Student: How does a binder grip a site where exposed strand backbone needs hydrogen-bond partners, greasy side chains need cover, and charged residues lie around both?

Tutor: That is the problem posed by this histidine kinase sequence from an unclassified Novosphingobium, possibly a single domain. Every structure and binding effect we discuss comes from computational prediction, not measurement.

Student: The target is: MTLTDSAGNPIEVIVRNVSSRGLSAATSGIPPACNDVIRARMDDGRELWGLVRWVKGNLFGVEFDIRA

Our starting minibinder, the first baseline, is: SREERETRALKRLFLRVAREEGAPNFRVEPLPRVNDELEPGGPYAKLFVGLDERGDLAVVIRIAEGSPEDEIRRVARRVVSAFLAFAADVAAQ

Predicted starting complex, target first:
């Protein structure tokens, strides 16, 4: 799955968990910076925007509000 | 309850996704409240579906060692996308 940071850099990830308030994922590349904005594009073209809340090694967590 | 109905609907949705992607080694299990037993075993991938500690619908994805990468990536992407769409629909109610 590919996420996009605020600079437009792709981040290839495997999602480990997801809920209505956020997700956590592992990347094989460079993880995003804490407090950066992340975009996730769904298969139907909708985009979800979230905030990177933590980074630990190749793992990171994104917070979003699916209602927004 | 409503949460029980939503969880069952998600389980059916994810099983359908796995079938459509041709990934029959994809299991859906209840999300336990606490433990590290969310490790994969056979089959190749497991989805744990239920409520998290905050009471929100959640899915946890665990991938077994040696799983076929292309198959897992296809299903995991669709599962995440399907979950987000479902949760958005639920939130709009």

Begin with L57M. Leu57, on the binder's third strand, only grazes target Val18, Ser19 and Ser20. Would methionine change predicted binding?

Tutor: Yes, predicted binding is far weaker. The binder adopts a different pose, with Met57 against target Trp49. Leucine's branched shape may help hold the strand in place, though its light contacts don't establish that.

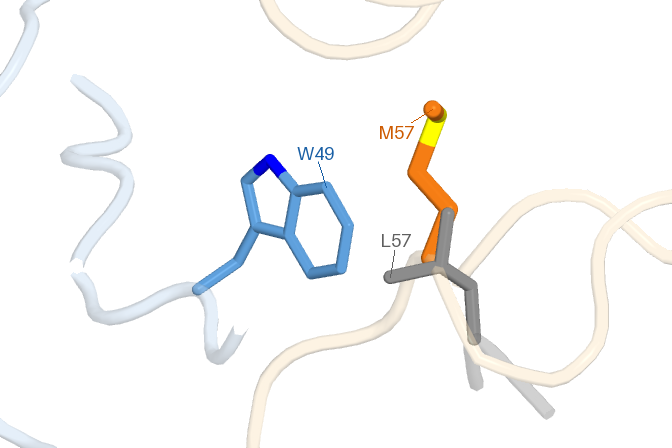
L57M near target Trp49, with the old binder laid onto the new pose; the old side chain is gray, the new orange and target residues blue. These views use one predicted model apiece and draw its polar contacts as dashes; some don't hold up in repeat predictions, and the text doesn't count them.

Student: Take D56N, R77K, A85Y and A87Y. The binder's Asp56 and Arg77 form salt bridges with target Arg21 and Asp43. Its Ala85 brushes target Met42 and Arg46, and Ala87 brushes Ser20 and Ile66. Is this predicted to be a better binder?

Tutor: It is predicted to be much poorer, with no reliable placement on the target. Removing a charge or crowding the helix with tyrosines could each contribute.

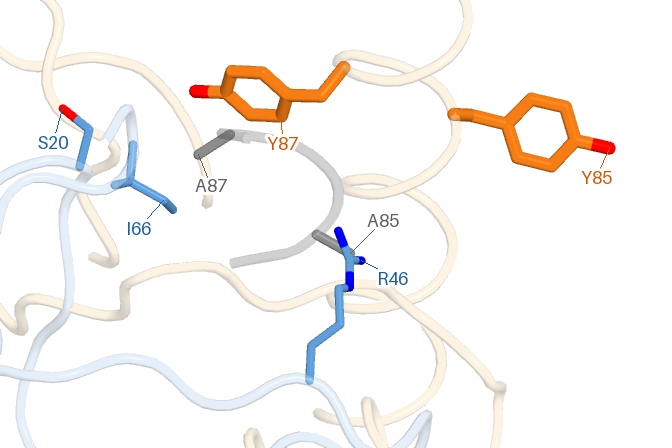
A85Y and A87Y, laid onto the baseline pose, with target Ser20, Arg46 and Ile66.

Student: Leu10, in the binder's first helix, has no lasting target contact. Would L10A be expected to raise or lower binding?

Tutor: It is expected to lower it sharply, and no dependable pose emerges. Contacts don't explain this; leucine may support the binder's own core.

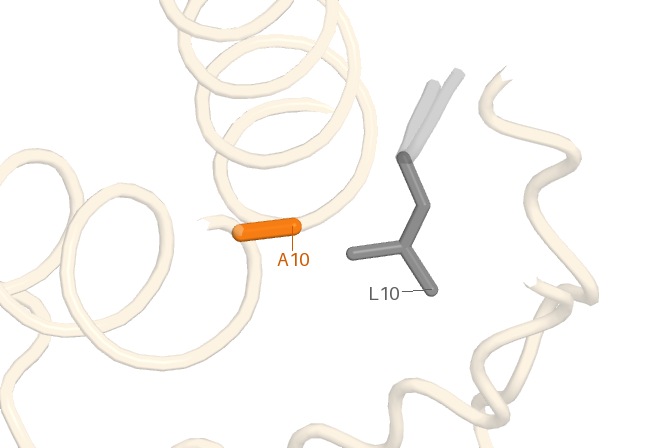
L10A, laid onto the baseline pose, with no target residue close enough to draw.

Student: Consider R54Q, F83H and A91T. The binder's Arg54 lies against the like-charged target Arg21, its Phe83 covers target Val18 and Ser19, and its Ala91 skims target Ile66 and Arg67. Does the modelled interaction weaken?

Tutor: Yes, greatly in the prediction, leaving the pose uncertain. Polar histidine may cover valine poorly, but no replacement is isolated here.

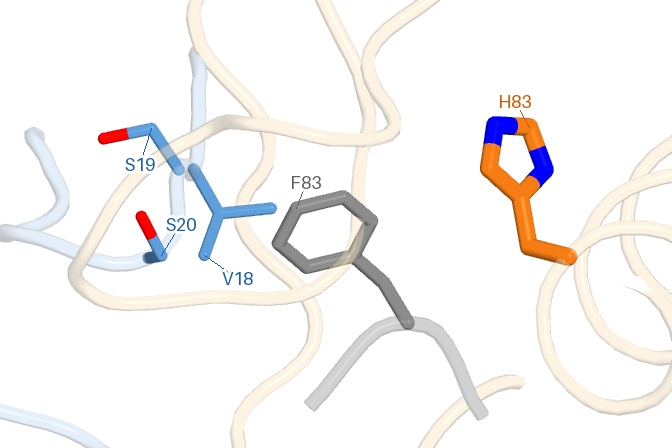
F83H, laid onto the baseline pose, with target Val18, Ser19 and Ser20.

Student: The binder's Val60 rests against target Asn17. Would V60Y be expected to bind any differently?

Tutor: Yes, far more weakly by prediction, without a trustworthy pose. Valine suits a strand, and a large ring may not fit where the two strands meet.

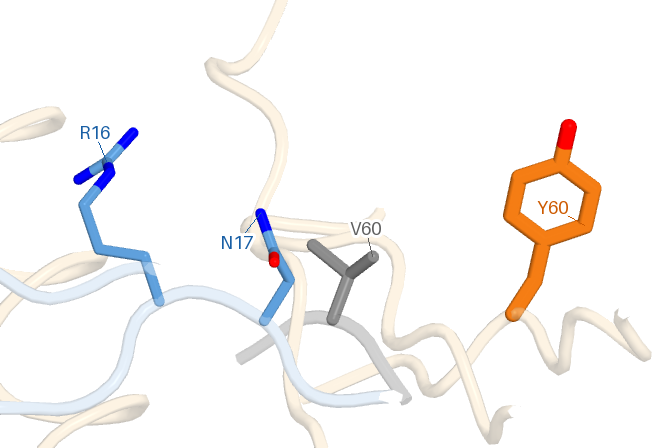
V60Y, laid onto the baseline pose, with target Arg16 and Asn17.

Student: Next door, Ile61 touches target Val15 and shares a backbone hydrogen bond with target Arg16. Is I61F predicted to make a better binder?

Tutor: No, a far poorer one is predicted, with no convincing placement. Phenylalanine is hydrophobic too, so shape or bulk is the likelier problem.

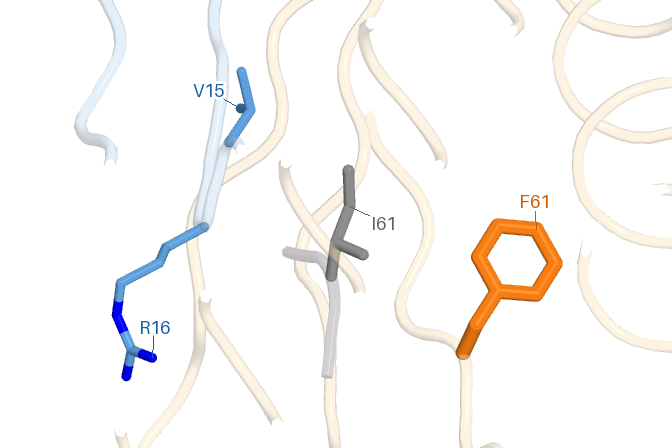
I61F, laid onto the baseline pose, with target Val15 and Arg16.

Student: Now V75A, A76N, A87V and A88L, on the binder's second helix. Val75 and Ala76 have no persistent target contacts, Ala87 grazes target Ser20 and Ile66, and Ala88 touches Ile66. Should predicted binding rise or fall?

Tutor: It is expected to rise, so this becomes the baseline. Ala75 stays uninvolved, while Asn76 meets target Ile14 and Val15, hydrogen-bonding to the latter's backbone. Val87 rests on target Ser20, and Leu88 reaches target Met42, Arg46 and Leu48. The binder's Leu57 also gains a backbone hydrogen bond with Ser20. Longer side chains probably fill space that alanines leave empty, though the credit is shared.

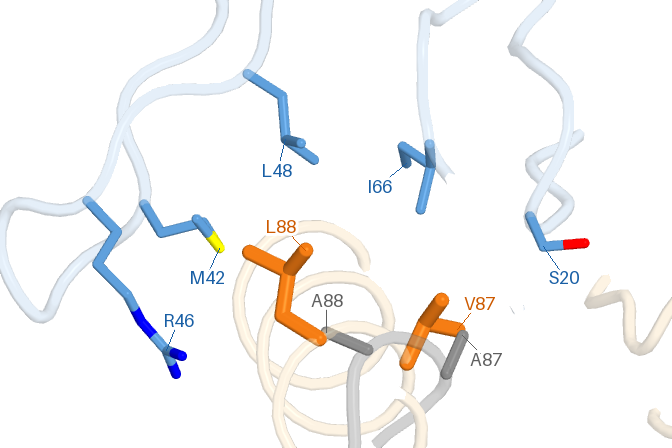
A88L and A87V with target Ser20, Met42, Arg46, Leu48 and Ile66.

Student: The binder's Arg54 still sits against target Arg21. Does R54N weaken the computed interaction?

Tutor: No, the predicted interaction is essentially unaffected, and the baseline stays. Asn54 hardly reaches Arg21. Any relief from charge repulsion may be offset by lost packing.

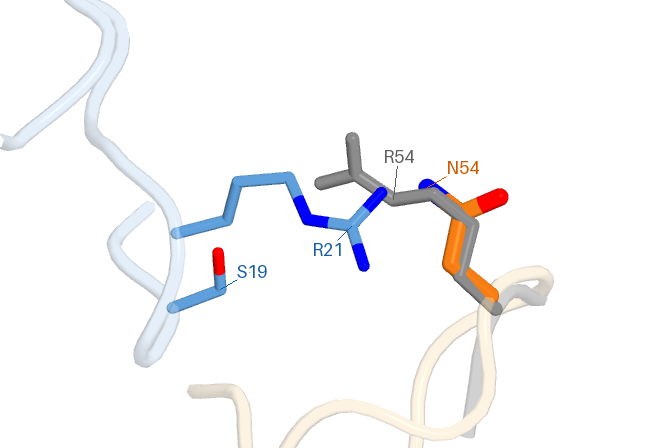
R54N with target Ser19 and Arg21.

Student: Lys11, in the binder's first helix, makes no regular contact with the target. Would K11Y be expected to change binding?

Tutor: Yes, modelled binding is stronger, and we keep it. Tyr11 makes no regular contact either, so the interface doesn't explain the gain. It might steady the binder's fold.

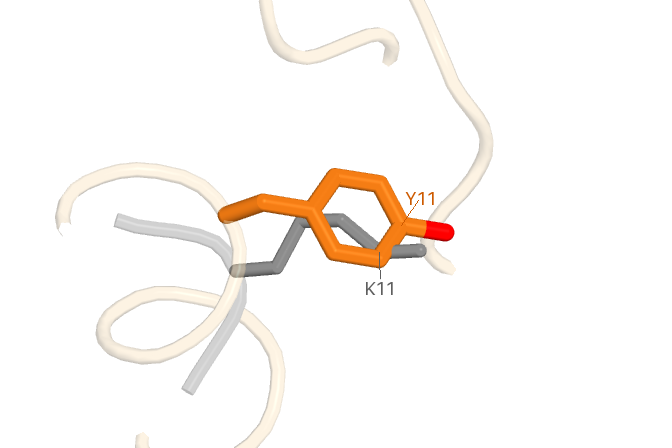
K11Y, with no target residue close enough to draw.

Student: The binder's Val59 pairs with target Val18 through a backbone hydrogen bond. Is V59Y an improvement?

Tutor: No, it is predicted to be a much poorer binder. Tyr59 loses the pairing, and binder residues 57 and 58 let go of target Ser20 and Ser19. A new salt bridge from binder Arg78 to target Asp43 doesn't compensate. A backbone bond can evidently depend on its side chain fitting.

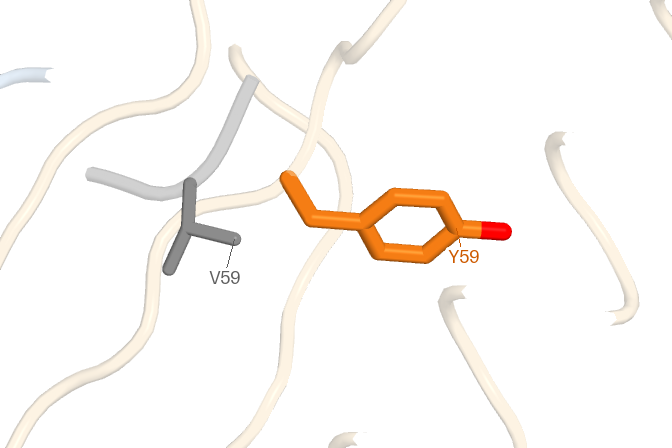
V59Y, with the old binder laid onto the new pose and no target residue close enough to draw.

Student: The binder's Phe83 now spans target Val18, Ser19 and Ser20. Would F83L raise or lower predicted binding?

Tutor: The prediction is that it falls. Leu83 retains only Val18, although binder Ile61 gains contact with target Arg16. The broad ring seems to cover this stretch better.

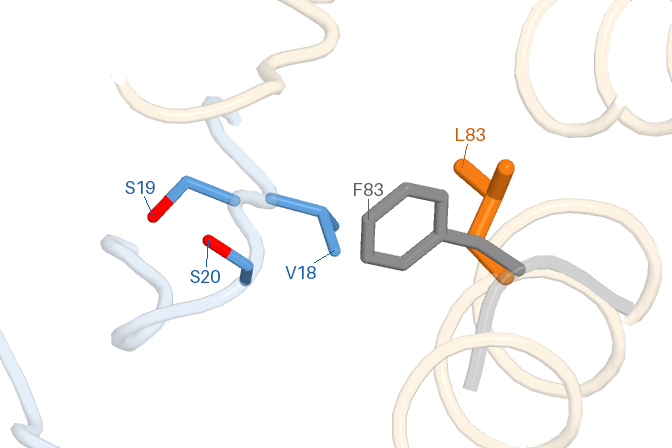
F83L with target Val18, Ser19 and Ser20.

Student: Take P24E, R54N and A85S. The binder's Pro24 has no stable target contact, its Arg54 adjoins target Arg21, and its Ala85 brushes target Met42, Asp44 and Arg46. Does the modelled interaction weaken?

Tutor: No, it is predicted to tighten, giving a new baseline. Neither Glu24 nor Asn54 holds the target, but Ser85 hydrogen-bonds to target Asp44 and has a backbone hydrogen bond with Arg46. A small hydroxyl plausibly suits this polar rim. R54N alone is neutral on an earlier baseline, but P24E may contribute.

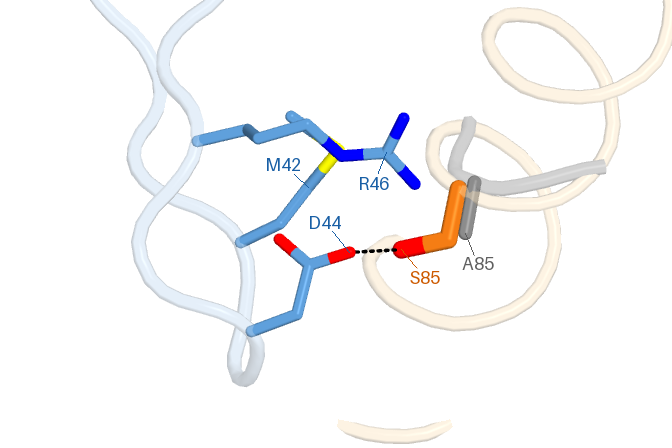
A85S with target Met42, Asp44 and Arg46.

Student: What about D56S, I61D and N76M? The binder's Asp56 bridges to target Arg21, Ile61 engages target Val15 and Arg16, and Asn76 meets target Ile14 and Val15. Would predicted binding differ?

Tutor: Yes, it is computed to be far weaker, with no settled pose. The variant removes a salt-bridging charge and a hydrogen-bonding amide while putting charge beside valine. Any of these could hurt.

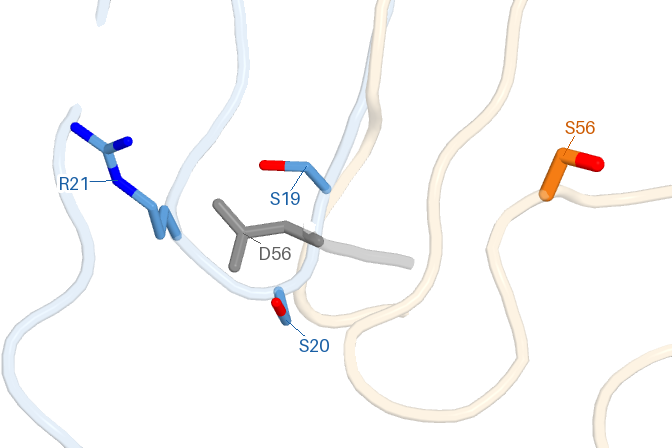
D56S, laid onto the baseline pose, with target Ser19, Ser20 and Arg21.

Student: Consider S81P, F83L, L84Y and V87G. The binder's Ser81 touches target Met42 and Asp43, bonding to Asp43's backbone. Phe83 covers target Val18 and Ser19, Leu84 nestles among target Val18, Met42, Leu48 and Phe64, and Val87 meets target Ser20. Is this better?

Tutor: No, it is predicted to bind much more poorly. Pro81 loses the hydrogen bond and Gly87 its contact. Leu83 keeps both partners, while Tyr84 trades target Val18 for Ile66. Proline and glycine tend to destabilize helices, which may add to the cost F83L shows alone.

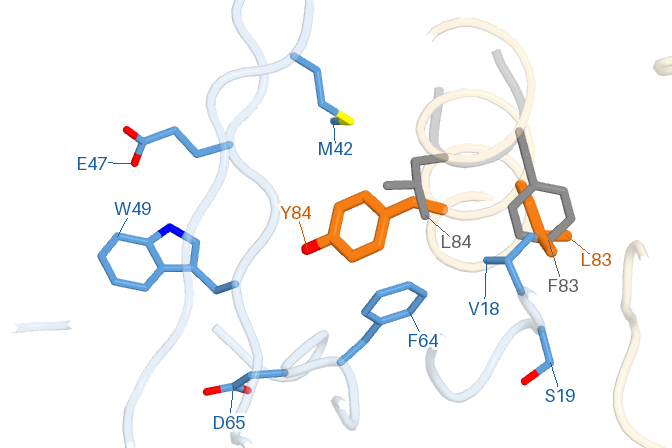
L84Y and F83L with nearby target residues, including Val18, Ser19, Met42 and Phe64.

Student: Ser67, in a binder loop, has no consistent target contact. Would S67V be expected to raise or lower binding?

Tutor: Neither; predicted binding is about unchanged, so we retain serine. Val67 doesn't engage the target either. Binder Ile72 gains target Ile14 while binder Ser81 loses target Met42, apparently minor shifts.

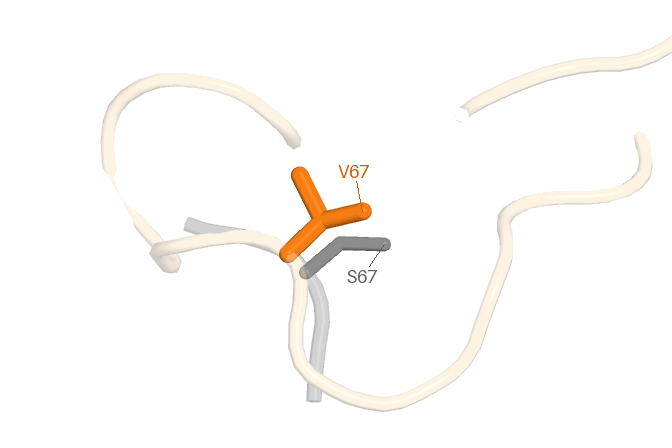
S67V, with no target residue close enough to draw.

Student: Next, D56E, A58I and V80Y. The binder's Asp56 pairs with target Arg21, Ala58 touches target Ser19, and Val80 lies against target Met1 and Val15. Does the predicted interaction weaken?

Tutor: Yes, severely in the model. All those partners remain, and Glu56 adds a hydrogen bond to target Ser20, but binder Arg77 loses its salt bridge with target Asp43. Extra bulk may displace the helix, though no single replacement can be blamed.

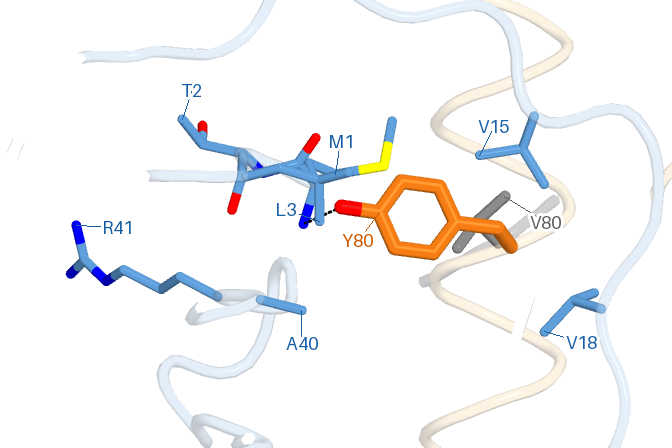
V80Y with nearby target residues, including Met1, Val15 and Val18.

Student: Take D56W, I63L and F83M. The binder's Asp56 bridges to target Arg21, Ile63 skims target Ile14, and Phe83 covers target Val18 and Ser19. Would this variant be expected to bind differently?

Tutor: Yes, more weakly by prediction. Trp56 leans on Arg21 but cannot form a salt bridge. Leu63 and Met83 keep their predecessors' partners, while binder Leu84 loses target Val18. Lost charge pairing and looser packing are both plausible causes.

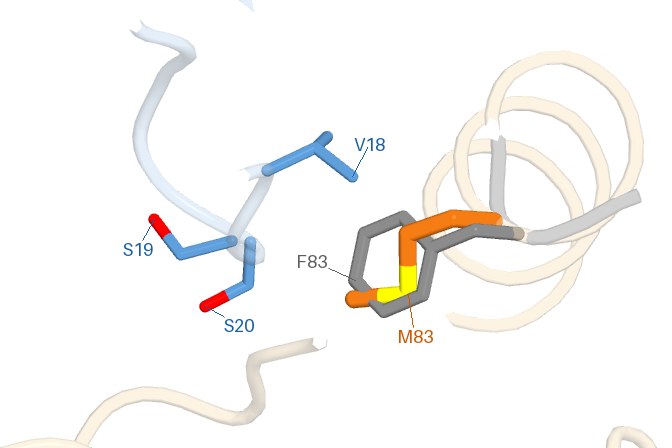
F83M with target Val18, Ser19 and Ser20.

Student: Now R77Y, R78N, L84M and L88V. The binder's Arg77 touches target Met1 and bridges to Asp43, which Arg78 grazes. Leu84 contacts target Val18, Met42, Leu48 and Phe64, and Leu88 contacts target Met42, Arg46 and Leu48. Is this predicted to be a better binder?

Tutor: No, a far poorer one is expected. Tyr77 replaces the salt bridge with hydrogen bonds, and Asn78 stays marginal. Met84 keeps only target Leu48 and Phe64, and Val88 only Arg46. Binder Ser81 loses its bond to Asp43's backbone. Uncovering the hydrophobic patch is probably part of the cost.

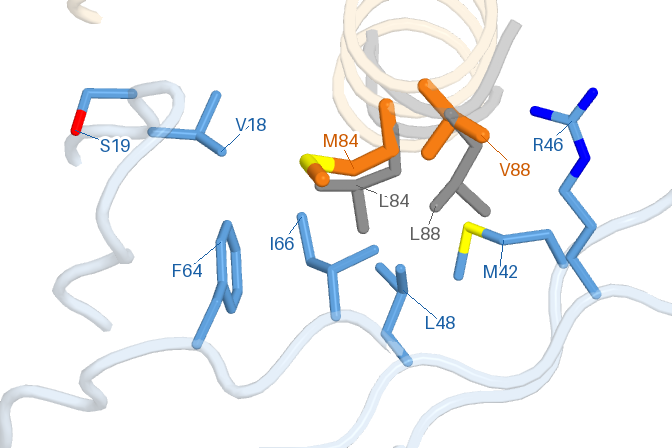
L84M and L88V with nearby target residues, including Val18, Met42, Arg46, Leu48 and Phe64.

Student: Phe14, in the binder's first helix, has no sustained target contact. Would F14L raise or lower predicted binding?

Tutor: It is expected to raise it, and the replacement is carried forward. Leu14 also stays off the target. Binder Val59 gains packing against target Val18, while binder Ile61 and Ser81 lose target Val15 and Met42. Internal repacking might seat the strand better, but the contacts don't settle it.

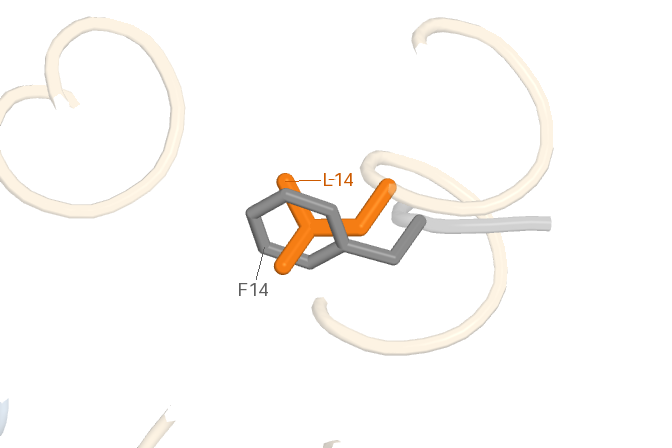
F14L, with no target residue close enough to draw.

Student: Which design is best overall?

Tutor: That last baseline, predicted to bind far better than the start, with a confidently modelled interface. It carries K11Y, F14L, P24E, R54N, V75A, A76N, A85S, A87V and A88L.

Its sequence is: SREERETRALYRLLLRVAREEGAENFRVEPLPRVNDELEPGGPYAKLFVGLDENGDLAVVIRIAEGSPEDEIRRANRRVVSAFLSFVLDVAAQ

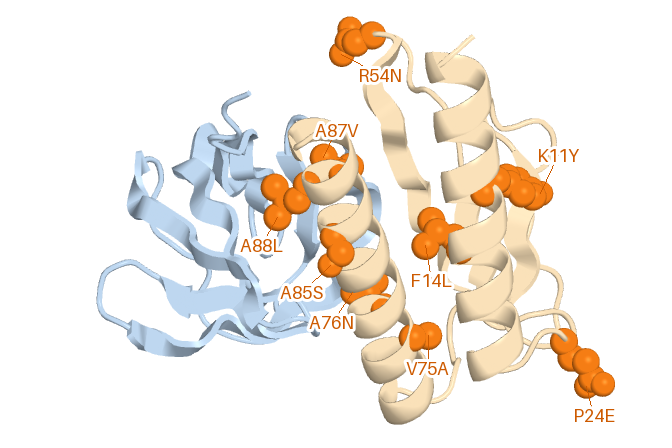
The final complex, with the target pale blue, the binder pale orange and side chains differing from the start as orange spheres.

Student: So what does this target want from a binder?

Tutor: The predictions favor a strand and a helix working together. Binder Leu57, Val59 and Ile61 pair backbones with target Ser20, Val18 and Arg16, and branched aliphatic side chains suit this strand. On the helix, Val80 covers target Met1 and Val15, and Phe83 lays a ring over Val18 and Ser19. Binder Leu84 and Leu88 cover the patch around target Met42 and Leu48, with Val87 reaching target Ser20 and Ile66.

Around the rim, the favored design has complementary charges: binder Asp56, Arg73, Arg77 and Asp89 face target Arg21, Glu12, Asp43 and Arg46, respectively. Compact polar side chains at binder positions 76, 81 and 85 supply hydrogen bonds. Most of these preferences rest on grouped replacements or modelled contacts alone.

The clearest predicted penalties come from aromatic rings at binder positions 59 to 61, methionine at 57, leucine at 83 and alanine at 10. Helix-breaking residues and lost salt bridges also look risky. Away from the target, the predictions favor Leu10, Tyr11 and Leu14, perhaps because they hold the binding surface in shape.